# Minibinder changes against phosphopantetheine adenylyltransferase

The target is phosphopantetheine adenylyltransferase from Spirochaetia.

Target sequence: MIVRERTAMLPGSFDPPTNGHIDIIERSAKLYEKLYVVVADNVQKQCLFTPDERMEMLRQILKNNHNIEVVSYRGLVVDFARQHNVGVMVRGVRALVDFGYEFELAMTNKQLNPDLEILFMPTSPKYFQLRSSAIKEMAAYGADISPMVPPLVVQLMRNRIKLLTL

Starting binder sequence: SNYSPADNERVRRTAEAYKEDVRRRVDAGEDLTEIIRIALRYAQKLDGMPGDAPVTQEAKNKVLRVIAAAMQ

Backbone model:
Amino acid sequence: MIVRERTAMLPGSFDPPTNGHIDIIERSAKLYEKLYVVVADNVQKQCLFTPDERMEMLRQILKNNHNIEVVSYRGLVVDFARQHNVGVMVRGVRALVDFGYEFELAMTNKQLNPDLEILFMPTSPKYFQLRSSAIKEMAAYGADISPMVPPLVVQLMRNRIKLLTL
Amino acid sequence: SNYSPADNERVRRTAEAYKEDVRRRVDAGEDLTEIIRIALRYAQKLDGMPGDAPVTQEAKNKVLRVIAAAMQ
Repeated sequence: MIVRERTAMLPGSFDPPTNGHIDIIERSAKLYEKLYVVVADNVQKQCLFTPDERMEMLRQILKNNHNIEVVSYRGLVVDFARQHNVGVMVRGVRALVDFGYEFELAMTNKQLNPDLEILFMPTSPKYFQLRSSAIKEMAAYGADISPMVPPLVVQLMRNRIKLLTL
Repeated sequence: SNYSPADNERVRRTAEAYKEDVRRRVDAGEDLTEIIRIALRYAQKLDGMPGDAPVTQEAKNKVLRVIAAAMQ
């Protein structure tokens, strides 16, 4: 019982990982004995990076956080939680309009897995408007994204965008 | 079990109809926030039907998993 509540998951696309993602991941890792960072493997979404590439980015960025396990998963996050004995799912929230969507999804997920607690973590004000889609668009225009993503991601974004525009 | 096989079968058939409706709405590109509200209402209706608890829970899961997959 108490062991399950000491294990959390934080699912997301992480395409690419942003400083906002890393902030909520590191804050969550301090609250739990173990944190799964779960990269969504959704074959119906067009992502800039593959799930393996996103996992490797996260593993490098988070290498000094020894209680974090980065995995990919294809399927419902509530099933992952059941299979890995996860007691808590953390969702980052940036804005009120996002909260409405997230709240309704959380109500549905709670009905699918009643043993899973779903907690919302507001993003740090420094990062509250960082969206992966906006960062992708800025990178495509050649804008400086270094304040928005970890240094590793800056070069990987520029390289990937350059290949797609050739 | 406190309910008849006919009661339980009615729950399963109703859930299948609800699941198909939710699937159709997702495939049609309707607003996912509205679809999830509809699906939650379907789950409440299933709760109100005569049926064994495990049967009703399975029925609700069939409906809710469709919209959860589309939203996450």

All structures here are computed rather than measured, so every effect on binding is a prediction.

## The binder's C-terminal end

Modelling of I67N against the target places it far below the parent sequence, which at this point is the starting binder. I67, in the binder's helix 3, only grazes the target's T108, yet with asparagine there the complex has no reliable pose. So light a contact does not explain the result. One possibility is that isoleucine supports the binder's own packing, which a polar side chain with little liking for helices would unsettle. The change is dropped.

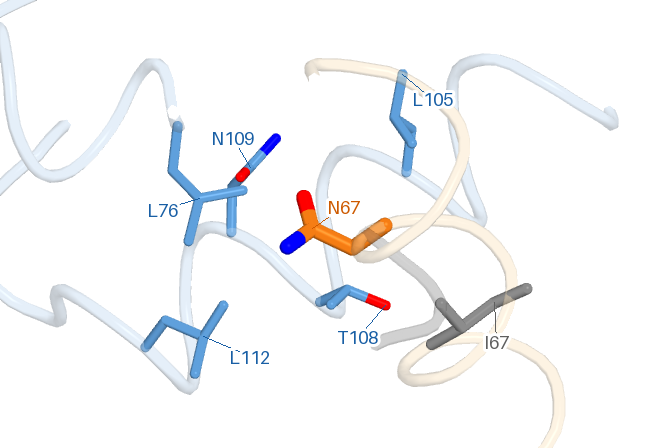
I67N near the target's L105, T108 and N109, with the old side chain in gray, the new one in orange and target residues in blue. Each close-up shows one of several predicted models, with close polar atoms joined by dashes; a bond that most other predictions lack is treated as absent in the text.

Q72V is a large predicted loss for binding and is also dropped. Q72, the binder's last residue, lies just beyond helix 3, where it hydrogen bonds to the backbone of the target's G75 and V77 and rests against L76 and V77. With valine, the model cannot place the binder with any certainty. Valine is shorter and has no side-chain amide, so the likely cost is a polar anchor on the target's backbone.

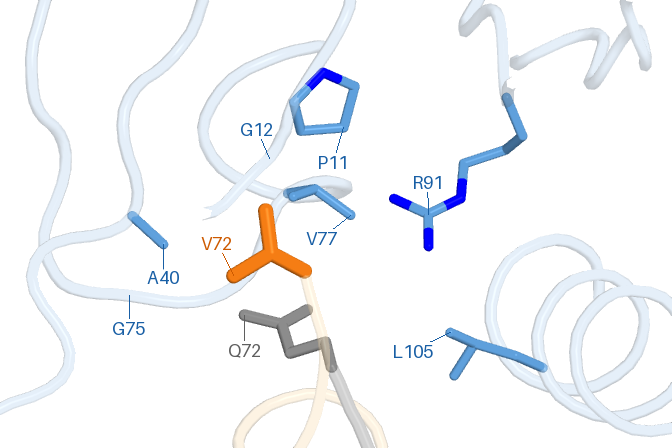
Q72V with the target's G75, V77 and L105.

## Helix 2 and the N-terminal region

From what the model says, N2K/L40R likely enhances binding by a large margin. Position 2, in the binder's N-terminal loop, makes no lasting target contact as either residue. L40, in helix 2, only brushes the target's T108 and Q111, whereas R40 forms a salt bridge with the target's E104.

The surrounding contacts shift too. The binder's R37 gives up its own bridge to E104, and its I36 and L64 come off T108, while its I67, A68 and M71 settle against the target's T108, L76 and E104, respectively. A long, positive side chain reaching the glutamate is the most plausible source of the gain, although L40R is not tested alone. Both changes enter the parent sequence.

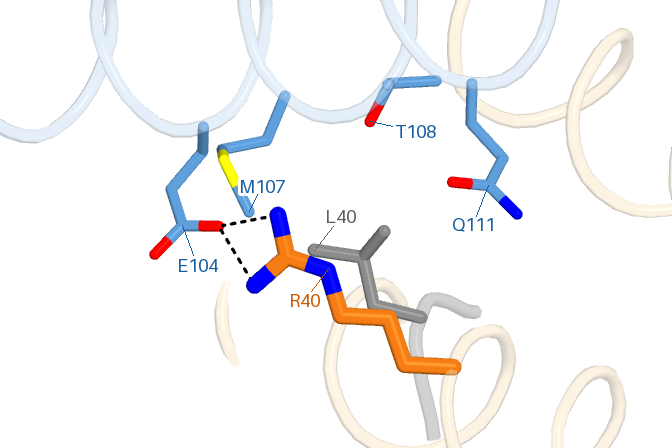
L40R with the target's E104, M107, T108 and Q111.

The Y18T/K19R/R23Q variant is predicted to bind more tightly than the parent sequence. All three positions lie in the binder's helix 1, and none holds a steady target contact before or after. The one new contact is elsewhere, as the binder's L64 returns to the target's T108. Any effect is presumably indirect, and it cannot be assigned to a single change. All three are carried forward.

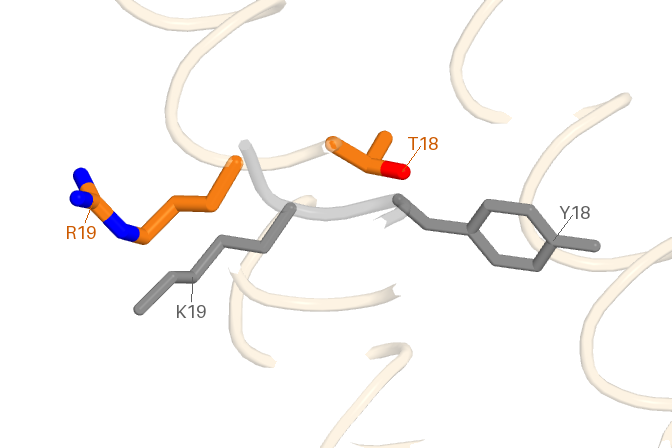
Y18T and K19R, with no target residue close enough to be drawn.

I36A in the binder is expected to raise affinity for the target. I36, in helix 2, lies against the target's E104, while the smaller alanine makes only glancing contact with E104 and T108. Its neighbors take up the work: the binder's T33 and R37 now pack against E104, and R37 recovers its salt bridge, though Q72 loses contact with the target's L105. The bulky isoleucine may have been crowding a carboxylate better served by polar and charged partners. With I36A in the parent sequence, both R37 and R40 pair with E104.

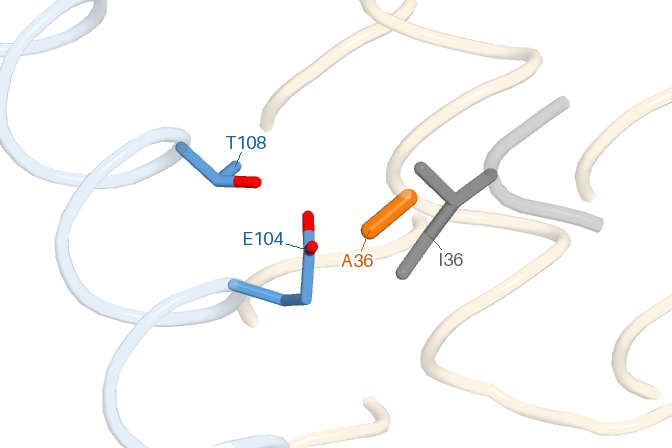
I36A with the target's E104 and T108.

## Along the target's helix from Y101 to L112

In comparison to the parent sequence, the binder carrying A68S shows essentially no change in predicted affinity. A68, in helix 3, lightly touches the target's L76, L105, T108, N109 and L112. Serine adds a hydrogen bond to N109, but placing a hydroxyl among several leucines may cost about as much in lost hydration as the bond returns. The parent sequence keeps alanine.

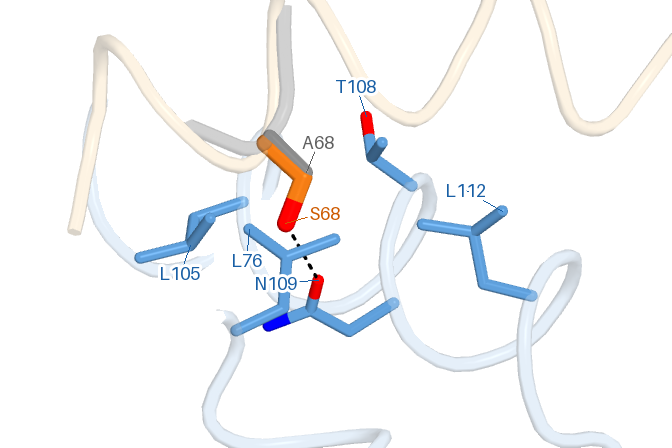
A68S with the target's L76, L105, T108, N109 and L112.

Modelling of L32I/I67T/M71A places it below the parent sequence. In helix 2, I32 rests on the target's Y101 as L32 does, and in helix 3, T67 grazes the target's T108 as I67 does. The clearest difference is at the end of helix 3, where M71 lies across the target's Y101, E104 and L105. Alanine keeps the backbone hydrogen bond to Y101 but packs only against L105.

Elsewhere, the binder's Q72 gains a backbone hydrogen bond to the target's N42, and its R40 leaves the target's Q111. The loss of methionine's packing is a reasonable suspect, but so is another polar residue at position 67. None of the changes is kept.

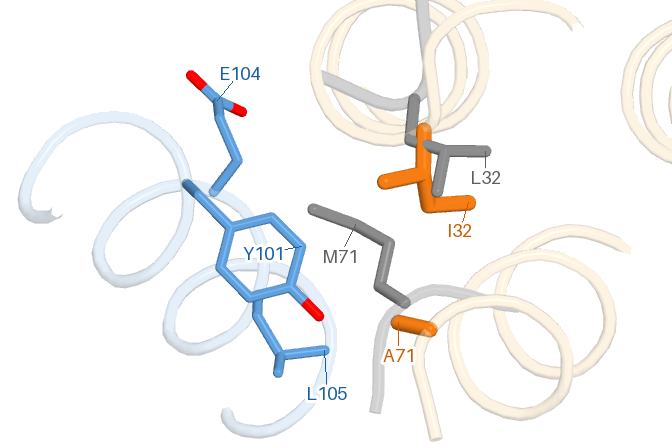
M71A and L32I with the target's Y101, E104 and L105.

R40Q/R65Y is a large predicted loss for binding and is set aside. By now the binder's R40 both bridges to the target's E104 and lies along M107 and Q111, whereas glutamine offers just a neutral hydrogen bond to E104. R65, in helix 3, covers the target's L76 and L112 and forms a salt bridge with D79. Tyrosine keeps the leucine contacts without the bridge. Removing two charge pairs probably accounts for the drop, but this variant cannot divide the cost between them.

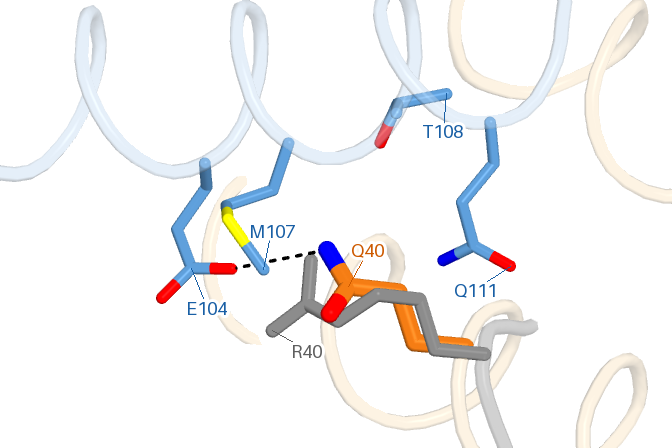
R40Q with the target's E104, M107, T108 and Q111.

From what the model says, L32Y likely has little effect on binding. Leucine and tyrosine at this helix 2 position both lean on the target's Y101, and the aromatic ring finds no additional partner. The contact appears to tolerate either shape, and L32 stays.

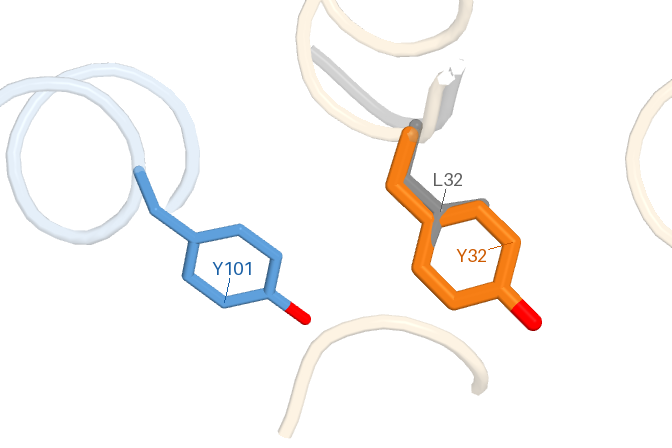
L32Y with the target's Y101.

The Q57L/N61D/R65Y variant is predicted to bind far less tightly than the parent sequence, and it sits on the target in a different pose. All three changes are in helix 3. Q57 only skims the target's Q111, while L57 packs against T108, Q111 and L112. D61 adds the target's L76 to the L112 contact that N61 makes. Y65 lands on the target's V77 and L105, giving up arginine's leucine contacts and its bridge to D79.

Because the whole binder moves, the new contacts cannot be read as local improvements. Losing a positive charge and adding a negative one on the helix that faces D79 may disfavor the original pose. The variant is not carried forward.

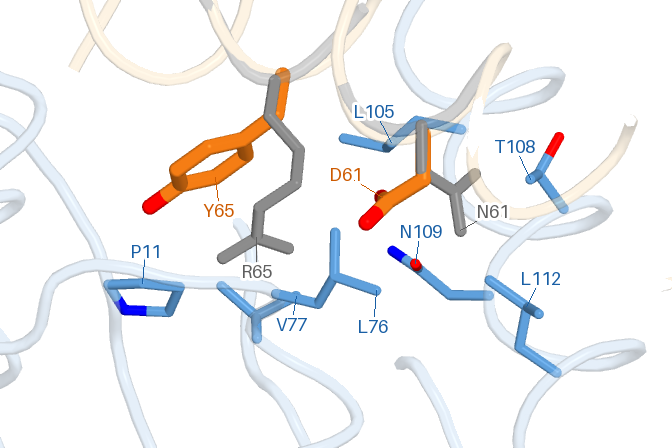
R65Y and N61D with the target's L76, V77, L105 and L112, the old binder laid onto the new pose.

I67L/M71Y in the binder is expected to lower affinity sharply. L67 presses more firmly than I67 on the target's T108, and Y71 retains methionine's contacts with the target's Y101, E104 and L105, including the backbone hydrogen bond. The losses appear in the binder's helix 2, where T33 and R37 both leave E104 and the R37 salt bridge breaks. A rigid ring beside E104 could disturb that arrangement, though the leucine may share responsibility. Both changes are dropped.

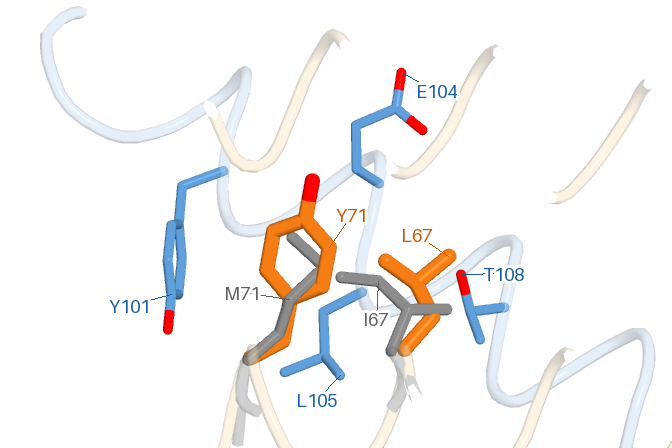
M71Y and I67L with the target's Y101, E104, L105 and T108.

In comparison to the parent sequence, the binder carrying R40H/A43L/Q72P shows a loss of predicted affinity. H40 hydrogen bonds to the target's E104 and T108 and packs against E104 and M107, but lacks arginine's salt bridge and Q111 contact. Further along helix 2, A43 just reaches the target's Q111, and L43 has no steady partner. P72 gives up glutamine's hold on the target's G75 to V77 and makes a backbone hydrogen bond to Y101, which the binder's M71 loses.

The binder's T33 and M71 also come off E104, while its A36 and I67 close in on E104 and T108, respectively. With two polar anchors altered together, neither can be singled out. The parent sequence stands.

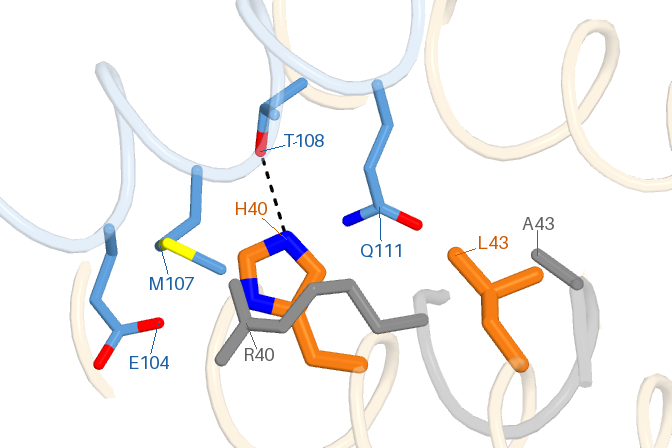
R40H and A43L with the target's E104, M107, T108 and Q111.

## Helix 3 and the flanking charge pairs

Modelling of L64I/R65M places it below the parent sequence. I64 meets the same target residues as L64, namely T108, Q111 and L112. M65 preserves arginine's packing on the target's L76 and L112 but cannot pair with D79, and the binder's R40 slips off Q111. The missing charge is the simplest explanation, although isoleucine's branching near the backbone could also fit the helix less well. Neither change is kept.

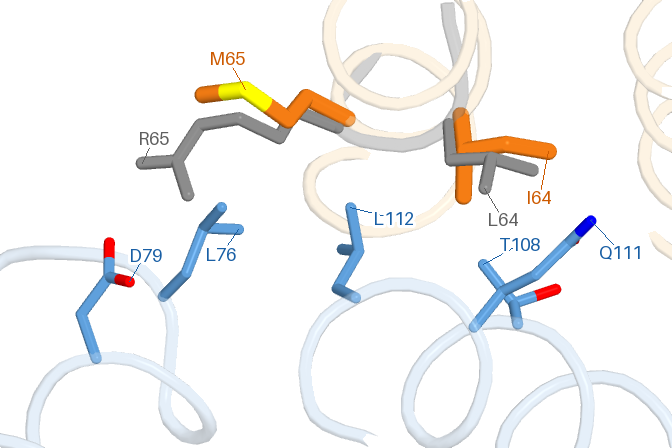
L64I and R65M with the target's L76, D79, T108, Q111 and L112.

R40H/R65Y is a predicted loss for binding and is left behind. H40 again trades the salt bridge for hydrogen bonds to the target's E104 and T108 while staying on M107. Y65 covers the target's L76 and L112 without pairing with D79. The drop is smaller than for R40Q/R65Y, which differs only at position 40. Histidine therefore seems the better of the two substitutes in this background, perhaps because it retains more of the local contacts.

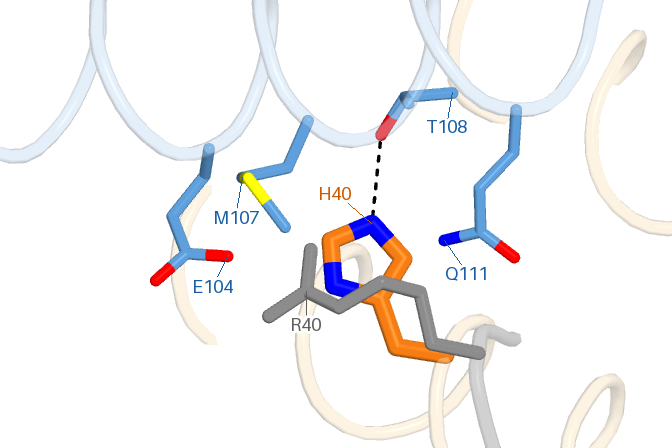
R40H with the target's E104, M107, T108 and Q111.

From what the model says, M71R likely diminishes binding greatly. Arginine keeps methionine's packing on the target's Y101, E104 and L105 and its backbone hydrogen bond, and even adds a hydrogen bond to the backbone of Y101. The contacts alone do not explain the outcome. Arginine forms no salt bridge here, so the cost may come from partly burying an unpaired charge against Y101 and L105. M71 stays.

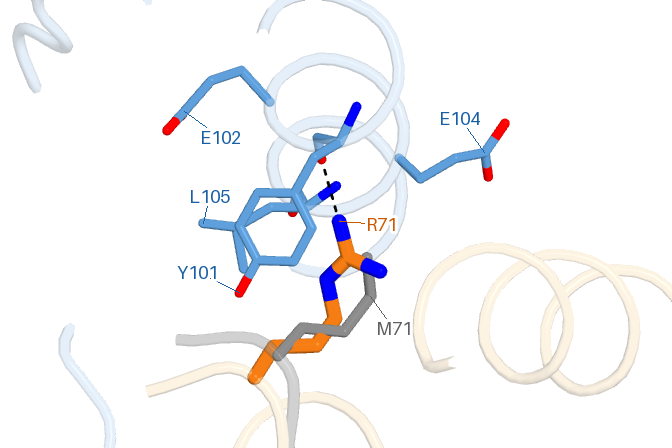
M71R with the target's Y101, E102, E104 and L105.

The N61Q/L64F variant is predicted to bind about as tightly as the parent sequence. In helix 3, Q61 keeps asparagine's contact with the target's L112 and reaches far enough to hydrogen bond to the backbone of Q111 and L112. F64 covers the target's T108, Q111 and L112 as leucine does, while the binder's R40 loses Q111. The changes may each be neutral or may offset one another, and they are not adopted.

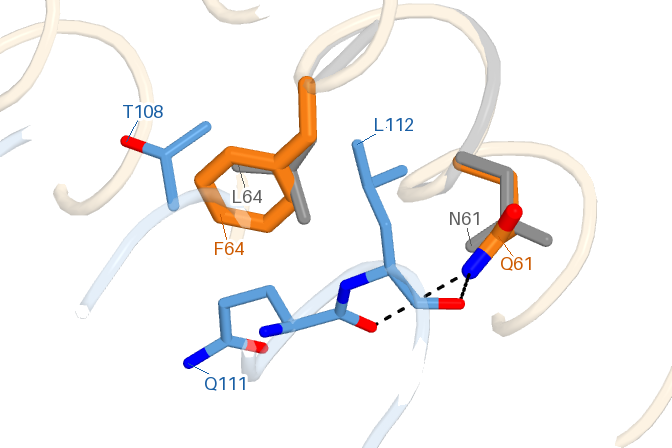
L64F and N61Q with the target's T108, Q111 and L112.

## What the target asks of a binder

The best design overall carries N2K/Y18T/K19R/R23Q/I36A/L40R. It is predicted to bind far better than the starting binder, and its interface is modelled with confidence.

Final binder sequence: SKYSPADNERVRRTAEATREDVQRRVDAGEDLTEIARIARRYAQKLDGMPGDAPVTQEAKNKVLRVIAAAMQ

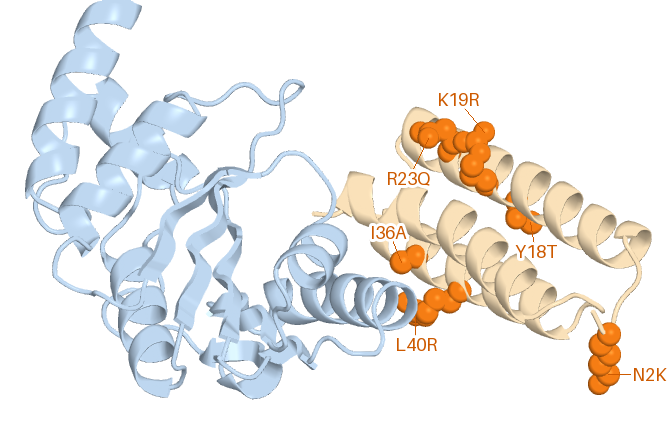
The whole final complex, with the target in pale blue, the binder in pale orange and the side chains that differ from the start as orange spheres.

The predictions favor long, positive side chains facing two of the target's acidic residues. The binder's R37 and R40 pair with E104, with a small residue at position 36 apparently leaving them room and T33 packing alongside. The binder's R65 pairs with D79 while covering L76 and L112. Every variant that replaces R40 or R65 fares worse, although each carries more than one change.

Between these charges, the predictions favor hydrophobic packing. Flexible, uncharged methionine at binder position 71 suits the target's Y101 and L105, and leucine at 64 suits T108, Q111 and L112. Isoleucine is worth keeping at 67 despite its light contact, as is glutamine at 72 for its hydrogen bonds to the backbone of the target's G75 and V77. There is some latitude in the binder, since tyrosine at 32, serine at 68, and glutamine at 61 together with phenylalanine at 64 are all tolerated without gain.

The changes the predictions most clearly warn against are asparagine at 67, arginine at 71, valine at 72 and combinations that remove the salt bridges. An added hydrogen bond is not, in these models, enough reason to accept a change.